The surface covered by the binder combined several helices, rich in nonpolar side chains, with a glycine-rich loop. It belonged to a Sel1 repeat family protein from a Methylococcales bacterium, and the binder was an antibody Fv. All structures and outcomes were computed, and none was tested by experiment.

Target sequence: MNSIESAQQYLTVAETGDVQAQFTLALMYANGHGGLVKDYIFAHKWATMAAMNGNAEAAMLVELLIPQMTHQAIEESRKMIRNCKSNKL

Starting design: VH: EVQLVESGGGLVQPGGSLRLSCAASGFTSSFYSINWVRQAPGKGLEWVANILMIIDLKYYVDSVRGRFTISRDNAKNSLYLQMNSLRAEDTAVYYCAREPLINRYEDTPGFDYWGQGTLVTVSS VL: DIQMTQSPSTLSASVGDRVTITCRASQSISNELAWYQQKPRKAPKLLIYKASSLQSGVPSRFSGSGSGTEFTLTISSLQPDDFATYYCQQYLMLPYTFGGGTKVEIK

The predicted pose of the binder on its target:
Amino acid sequence: MNSIESAQQYLTVAETGDVQAQFTLALMYANGHGGLVKDYIFAHKWATMAAMNGNAEAAMLVELLIPQMTHQAIEESRKMIRNCKSNKL
Amino acid sequence: EVQLVESGGGLVQPGGSLRLSCAASGFTSSFYSINWVRQAPGKGLEWVANILMIIDLKYYVDSVRGRFTISRDNAKNSLYLQMNSLRAEDTAVYYCAREPLINRYEDTPGFDYWGQGTLVTVSS
Amino acid sequence: DIQMTQSPSTLSASVGDRVTITCRASQSISNELAWYQQKPRKAPKLLIYKASSLQSGVPSRFSGSGSGTEFTLTISSLQPDDFATYYCQQYLMLPYTFGGGTKVEIK
């Protein structure tokens, strides 16, 4: 079985706030793994969320992603992060 | 300096098993993948499998899924490709190659360092 | 999976010729495409990444262009060292896939 289903499982767990799943998903987007299309915007989003939750390796990944992204791409990622944070109740 | 050296190729009968090694040195970051690429005699390149080093996340092309397994020995800086249930169509030179996840320092996207290859022949 | 179609499969040329090799993807891969050169009994060597960026140490007569689904590798003035087989490869998503190769031969 290809890892398409694995990417969906990580997404589901990452959305619950699991830090390791968030970091794994960030790496999957950065590499195009698990049936995902390589996407630095989503990689930055999930790495940033994992870093905010204390994952130091995710913080390093954010620093490495930023030089690869346009200002517009970083802003798009930041909008996604803000939307996730604004849904806290 | 990054160096990759494959070994473990040889002649094996259909249905047999073989373990390839990829010895790596000069790695300074966890943010890369190692890719296995094969080339049948006189044919083109075919991607086989990879491992995302920092979290041991692995992916295999459909034709080898369930038959090939990547493992690693961090103490030896080595990766292994365990090949089971070998078929004639698995006959090829097998390369391991580095893929930087992100352009770190002077690293570039794509497969920037390759080993020399090791020949696997599956024949009766 | 993303299919990579490379043309021509074989190309005969003389030293000094301009050589053009085409690679087509079955779906958009943005600019996530690499070109490799391979000589007989040797491992491939990375020439171009991100469709148009030249790898360090690669002569400036090599160039790449394109985005989306159509890509071109150009050798502006073919040299004796350039007789080899060339492969394109997408790295947008797994499984990664290569084109079938273009063998550049002496005319």

Numbering ran sequentially along each chain. Binder residues are marked heavy or light, and unmarked residues belong to the target. Initially, heavy CDR-H1 and CDR-H2 lay against the helical patch around F23 and L27, while CDR-H3 reached from N31 to L64 and Q68. Light CDR-L3 followed the loop from G32 to K38. Each trial was made on the best design so far, called the baseline.

In trial 1, combining heavy S33D with light L92E made predicted binding fall sharply. Heavy S33 had only grazed N31, whereas light L92 had rested on V37 and formed a backbone hydrogen bond with K38. The variant could not be placed reliably on the target. Shielding either new carboxylate from water may have been costly, but their effects could not be separated.

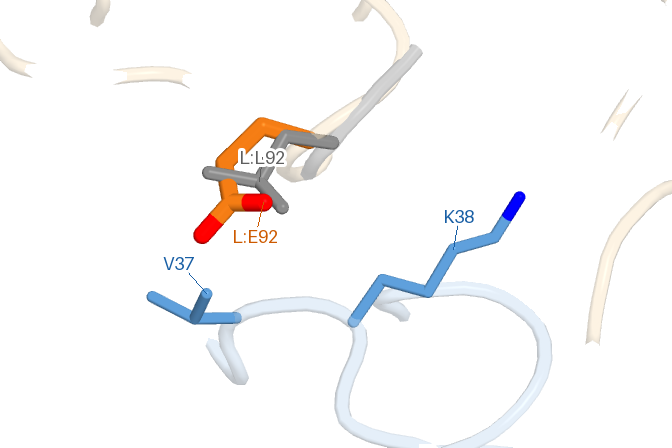
Light L92E is shown near V37 and K38, with the old side chain gray, the new one orange and target residues blue. Dashes in these pictures mark polar contacts in a single prediction; some don't hold up in repeat predictions, and the text doesn't count them.

Trial 2 introduced heavy F31Q, and predicted binding was essentially unchanged. The phenylalanine had covered L27, M60, L61 and L64, while glutamine made no lasting contact, and heavy I55 also lost F23. New contacts from heavy R65 to I4 and light M93 to L36 may have compensated. The baseline was kept.

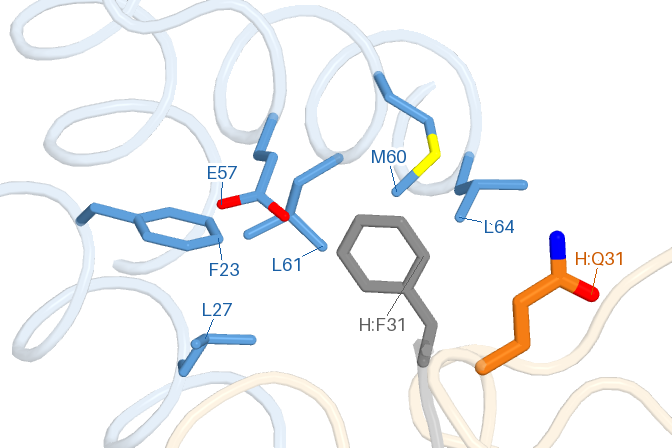
Heavy F31Q is shown with F23, L27, M60, L61 and L64.

Predicted affinity after heavy Y59R, in trial 3, also turned out about the same. The CDR-H2 tyrosine had lain against N2 and H33, but arginine found no steady partner. Because the binder adopted a different pose, the tie said little about the tyrosine's value in the original one. Tyrosine was retained.

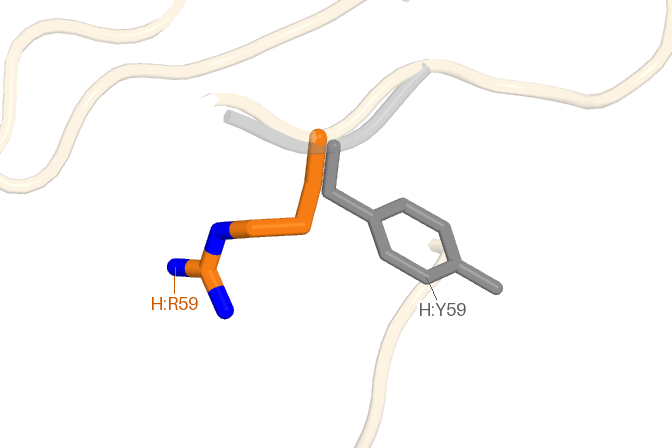
Heavy Y59R is shown with no target residue close enough to be drawn.

Trial 4 compared heavy L101V with the baseline, and neither emerged as the better predicted binder. Valine preserved the contacts with A30 and N31, although the backbone hydrogen bond to Y40 disappeared. A shorter aliphatic side chain apparently sufficed, but it was not adopted.

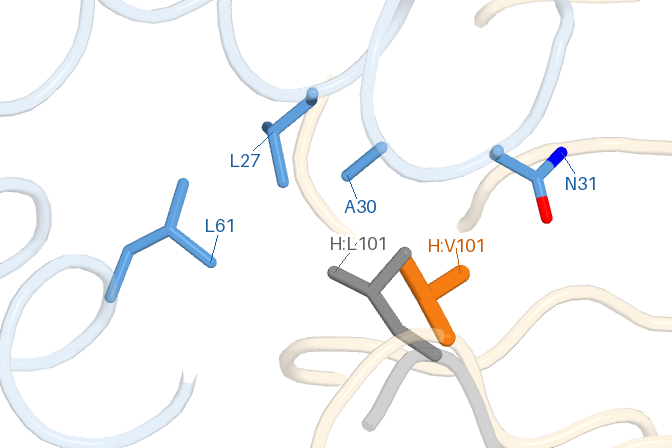
Heavy L101V is shown with L27, A30, N31 and L61.

When heavy I102V and heavy R104Q were applied together in trial 5, predicted binding rose. Isoleucine had touched L61, L64, L65 and Q68, whereas valine touched only L64 and L65. Glutamine reached L64, where arginine had lacked a stable contact. Heavy N103 also gained Q68, and light M93 gained L36. A smaller residue and a neutral one may have let CDR-H3 settle better against the helix, though this trial could not divide the credit. Both entered the baseline.

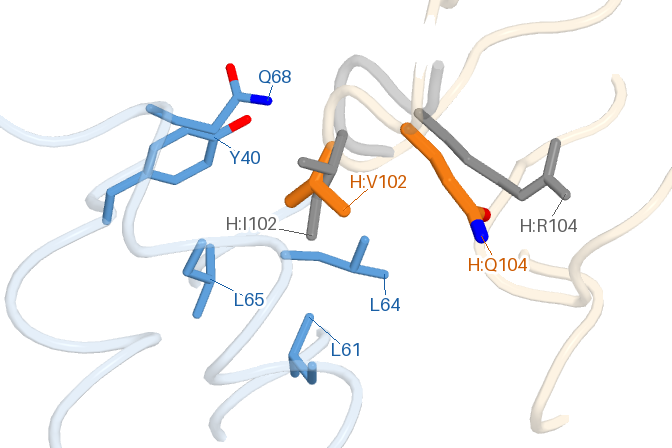
Heavy I102V and heavy R104Q are shown with L61, L64, L65 and Q68.

Trial 6 introduced heavy L52E, and predicted binding was greatly weakened. The CDR-H2 leucine had packed against L27, and with glutamate no dependable pose was found. A charge was probably poorly tolerated against this nonpolar surface.

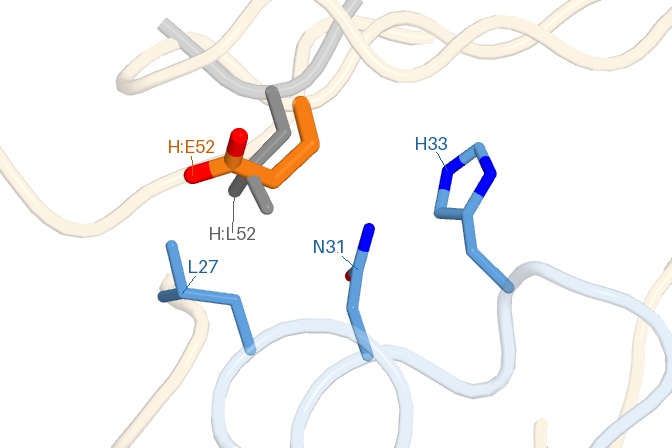
Heavy L52E is shown with L27, N31 and H33.

Modelled affinity following heavy K58P, in trial 7, was higher. Lysine and proline both made a backbone hydrogen bond to H33. Elsewhere, heavy L52 gained N31, while heavy L101 lost A30 and light L94 stopped packing on G32. These shifts did not readily explain the gain, but proline may have stiffened CDR-H2 in a suitable shape. It was carried forward.

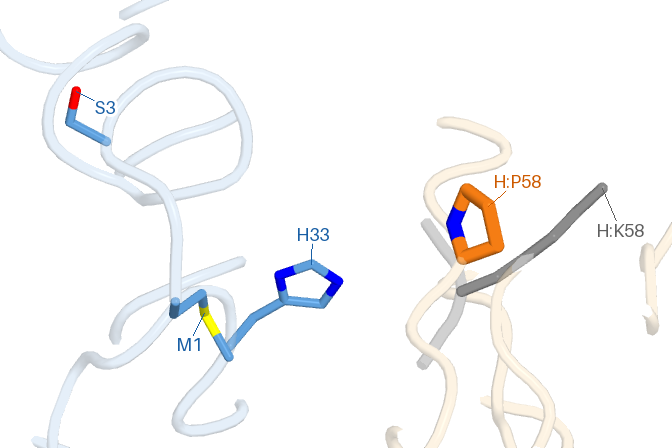
Heavy K58P is shown with M1, S3 and H33.

Trial 8 set heavy L57A with heavy L101F against the baseline, which was by far the better predicted binder. Heavy L57 had covered M28 and H33, and heavy L101 had touched N31 and bonded through its backbone to Y40. The variant had no reliable placement. Alanine could have left a gap, or phenylalanine could have crowded the interface.

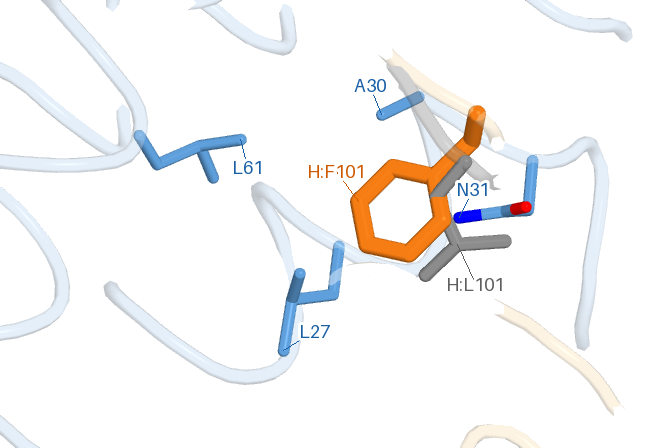
Heavy L101F is shown with L27, A30, N31 and L61.

With heavy V102Y in trial 9, predicted binding dropped steeply. In the current baseline, valine contacted L61, L64 and L65, but tyrosine kept only L64. Hydrogen bonds from heavy L101 to Y40 and heavy N103 to Q68 were also lost, suggesting that the bulky ring displaced its neighbours in CDR-H3.

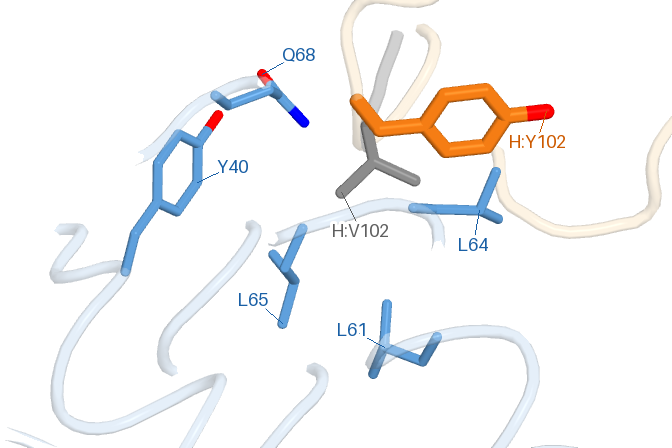
Heavy V102Y is shown with Y40, L61, L64, L65 and Q68.

Trial 10 made the single substitution heavy L57T, and predicted binding was much weaker. In place of leucine's packing on M28 and H33, no credible pose remained. Threonine was probably too short and polar to cover them. Losing this leucine could therefore have accounted for trial 8, leaving the effect of phenylalanine there unresolved.

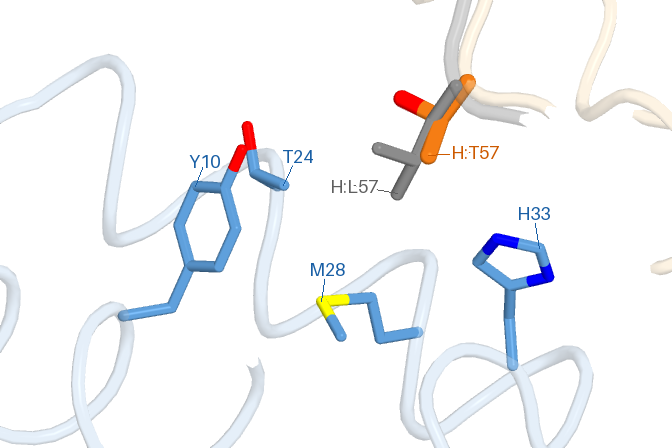
Heavy L57T is shown with Y10, T24, M28 and H33.

Predicted affinity after heavy I55T, in trial 11, turned out lower. Isoleucine had spanned F23, T24 and L27, whereas threonine reached only T24. Heavy L57 gained a backbone hydrogen bond to H33, which apparently did not make up for the lost nonpolar packing.

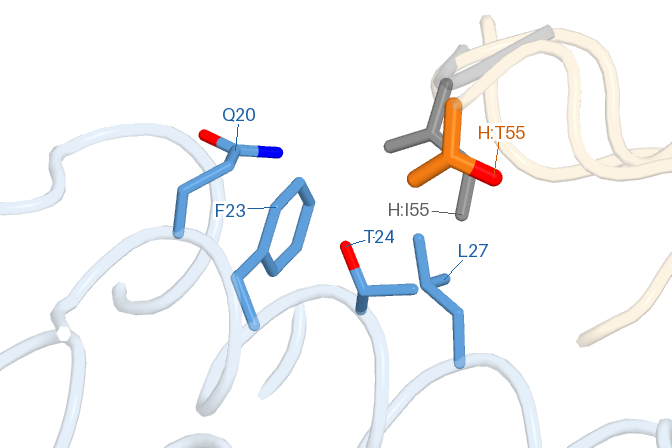
Heavy I55T is shown with Q20, F23, T24 and L27.

In trial 12, which paired heavy F31R with heavy L101I, the predictions strongly preferred the baseline. The phenylalanine had covered F23, L27, M60, L61 and L64, and the leucine had contacted N31 and Y40. The variant yielded no trustworthy pose. Since glutamine and valine had been tolerated at these respective positions earlier, a charge on the nonpolar patch was a plausible cause, although isoleucine could not be excluded.

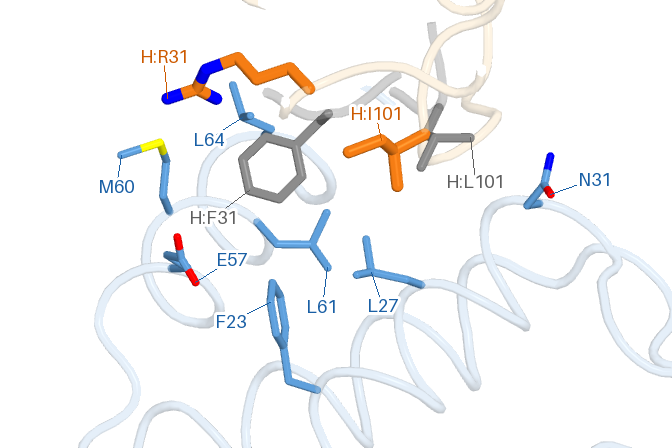
Heavy F31R and heavy L101I are shown with F23, L27, N31, M60, L61 and L64.

When heavy V102I restored the starting residue in trial 13, predicted binding fell markedly. Isoleucine kept valine's contacts with L61, L64 and L65 and added Y40, so the contacts did not explain the loss. The reversal did support valine in this background, perhaps because even one extra carbon strained the fit.

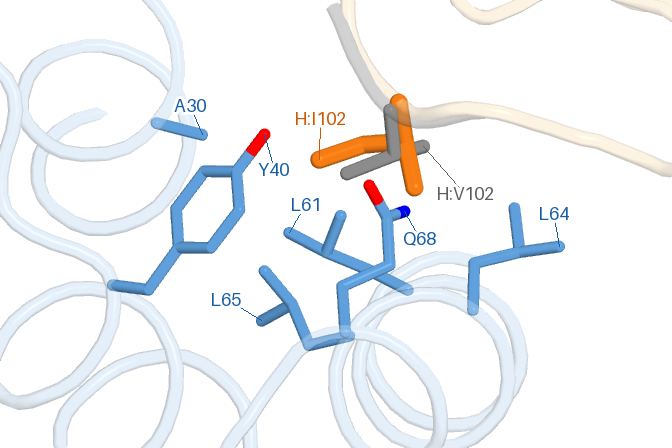
Heavy V102I is shown with Y40, L61, L64 and L65.

Trial 14 introduced heavy Q104Y, and modelled binding was greatly weakened. Both glutamine and tyrosine lay against L64, leaving no change in partners to account for the result. The rigid ring may have suited the loop less well than glutamine did.

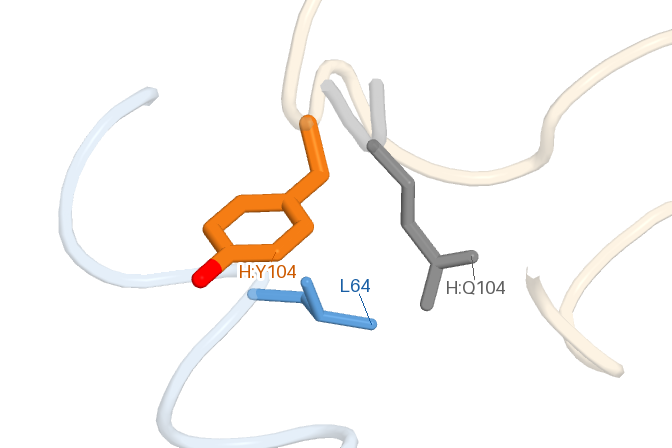
Heavy Q104Y is shown with L64.

Predicted affinity following heavy N103R, in trial 15, came out higher. Arginine preserved the packing and backbone hydrogen bond with Q68 but gave up asparagine's additional hydrogen bond to it. The contacts thus offered no clear explanation, although the longer chain or its positive charge might have helped. Arginine joined the baseline.

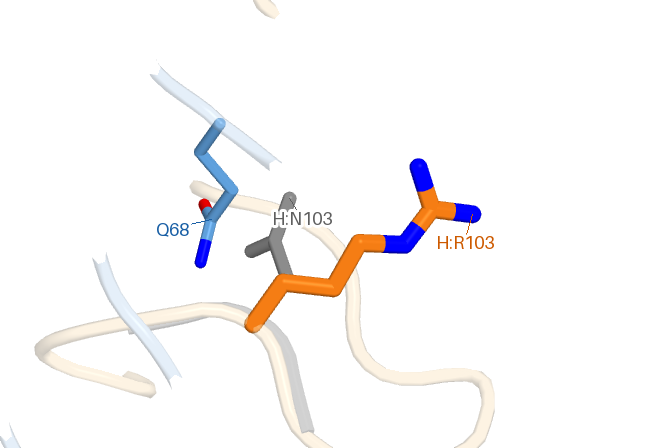
Heavy N103R is shown with Q68.

Trial 16 compared heavy N50Q plus heavy R103Y with the baseline, and the baseline was much the stronger predicted binder. Glutamine kept asparagine's hydrogen bond to N31, and tyrosine kept arginine's contacts with Q68. However, heavy E99 lost its own hydrogen bond to N31. The longer amide may have disturbed that polar network, but the tyrosine could also have been responsible.

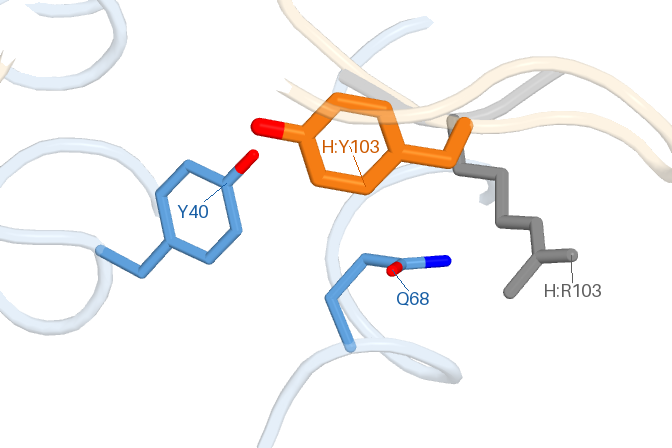
Heavy R103Y is shown with Y40 and Q68.

With heavy N50E in trial 17, predicted binding went down. Asparagine had hydrogen bonded to N31, whereas glutamate only brushed N31 and H33. A short, neutral amide, able both to donate and to accept hydrogen bonds, seemed better matched to this site.

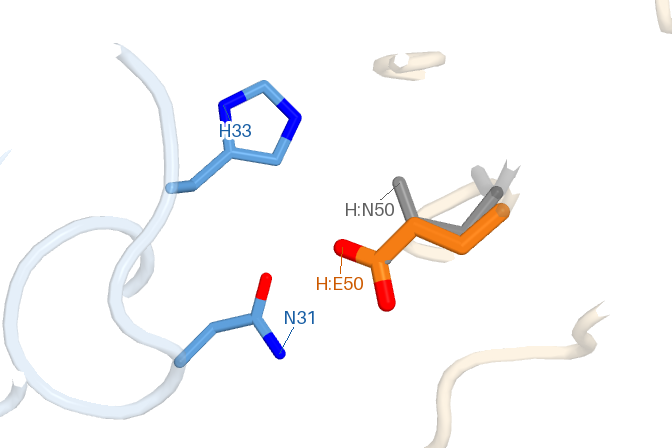
Heavy N50E is shown with N31 and H33.

The best design overall came from trial 15 and carried heavy K58P, I102V, N103R and R104Q, with the light chain unaltered. Its interface was modelled with confidence, and its predicted binding was far better than that of the starting design.

Final design: VH: EVQLVESGGGLVQPGGSLRLSCAASGFTSSFYSINWVRQAPGKGLEWVANILMIIDLPYYVDSVRGRFTISRDNAKNSLYLQMNSLRAEDTAVYYCAREPLVRQYEDTPGFDYWGQGTLVTVSS VL: DIQMTQSPSTLSASVGDRVTITCRASQSISNELAWYQQKPRKAPKLLIYKASSLQSGVPSRFSGSGSGTEFTLTISSLQPDDFATYYCQQYLMLPYTFGGGTKVEIK

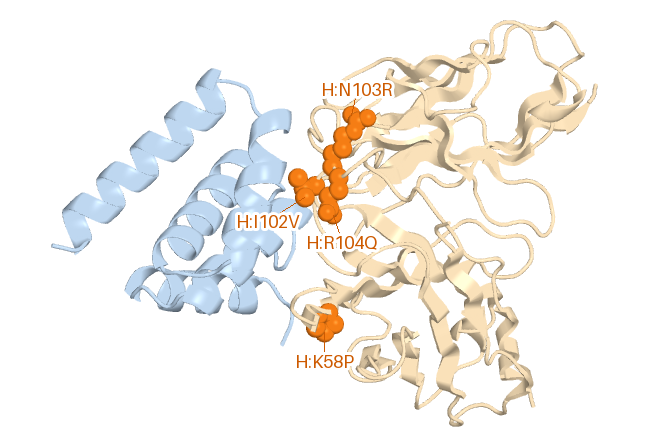
The final complex is shown with the target pale blue, the binder pale orange and the side chains that differ from the start as orange spheres.

Taken together, the predictions favored aliphatic side chains at heavy L52, I55 and L57, covering F23, T24, L27, M28 and H33, with proline beside them at heavy 58. Against the helix bearing L61, L64, L65 and Q68, they favored compact valine at heavy 102, followed by arginine and glutamine. Around N31 they favored asparagine at heavy 50, in a hydrogen-bond network shared with heavy E99 and light Y96. Heavy I54 on the nonpolar patch, the salt bridge from heavy E99 to K38, and the backbone bonds from light CDR-L3 to G32 and K38 also supported the modelled interface, but were not tested individually. Heavy 31 and 101 allowed some latitude, accepting glutamine and valine respectively without gain. The predictions argued against glutamate at heavy 50 or 52, threonine at heavy 55 or 57, isoleucine or tyrosine at heavy 102, and tyrosine at heavy 104.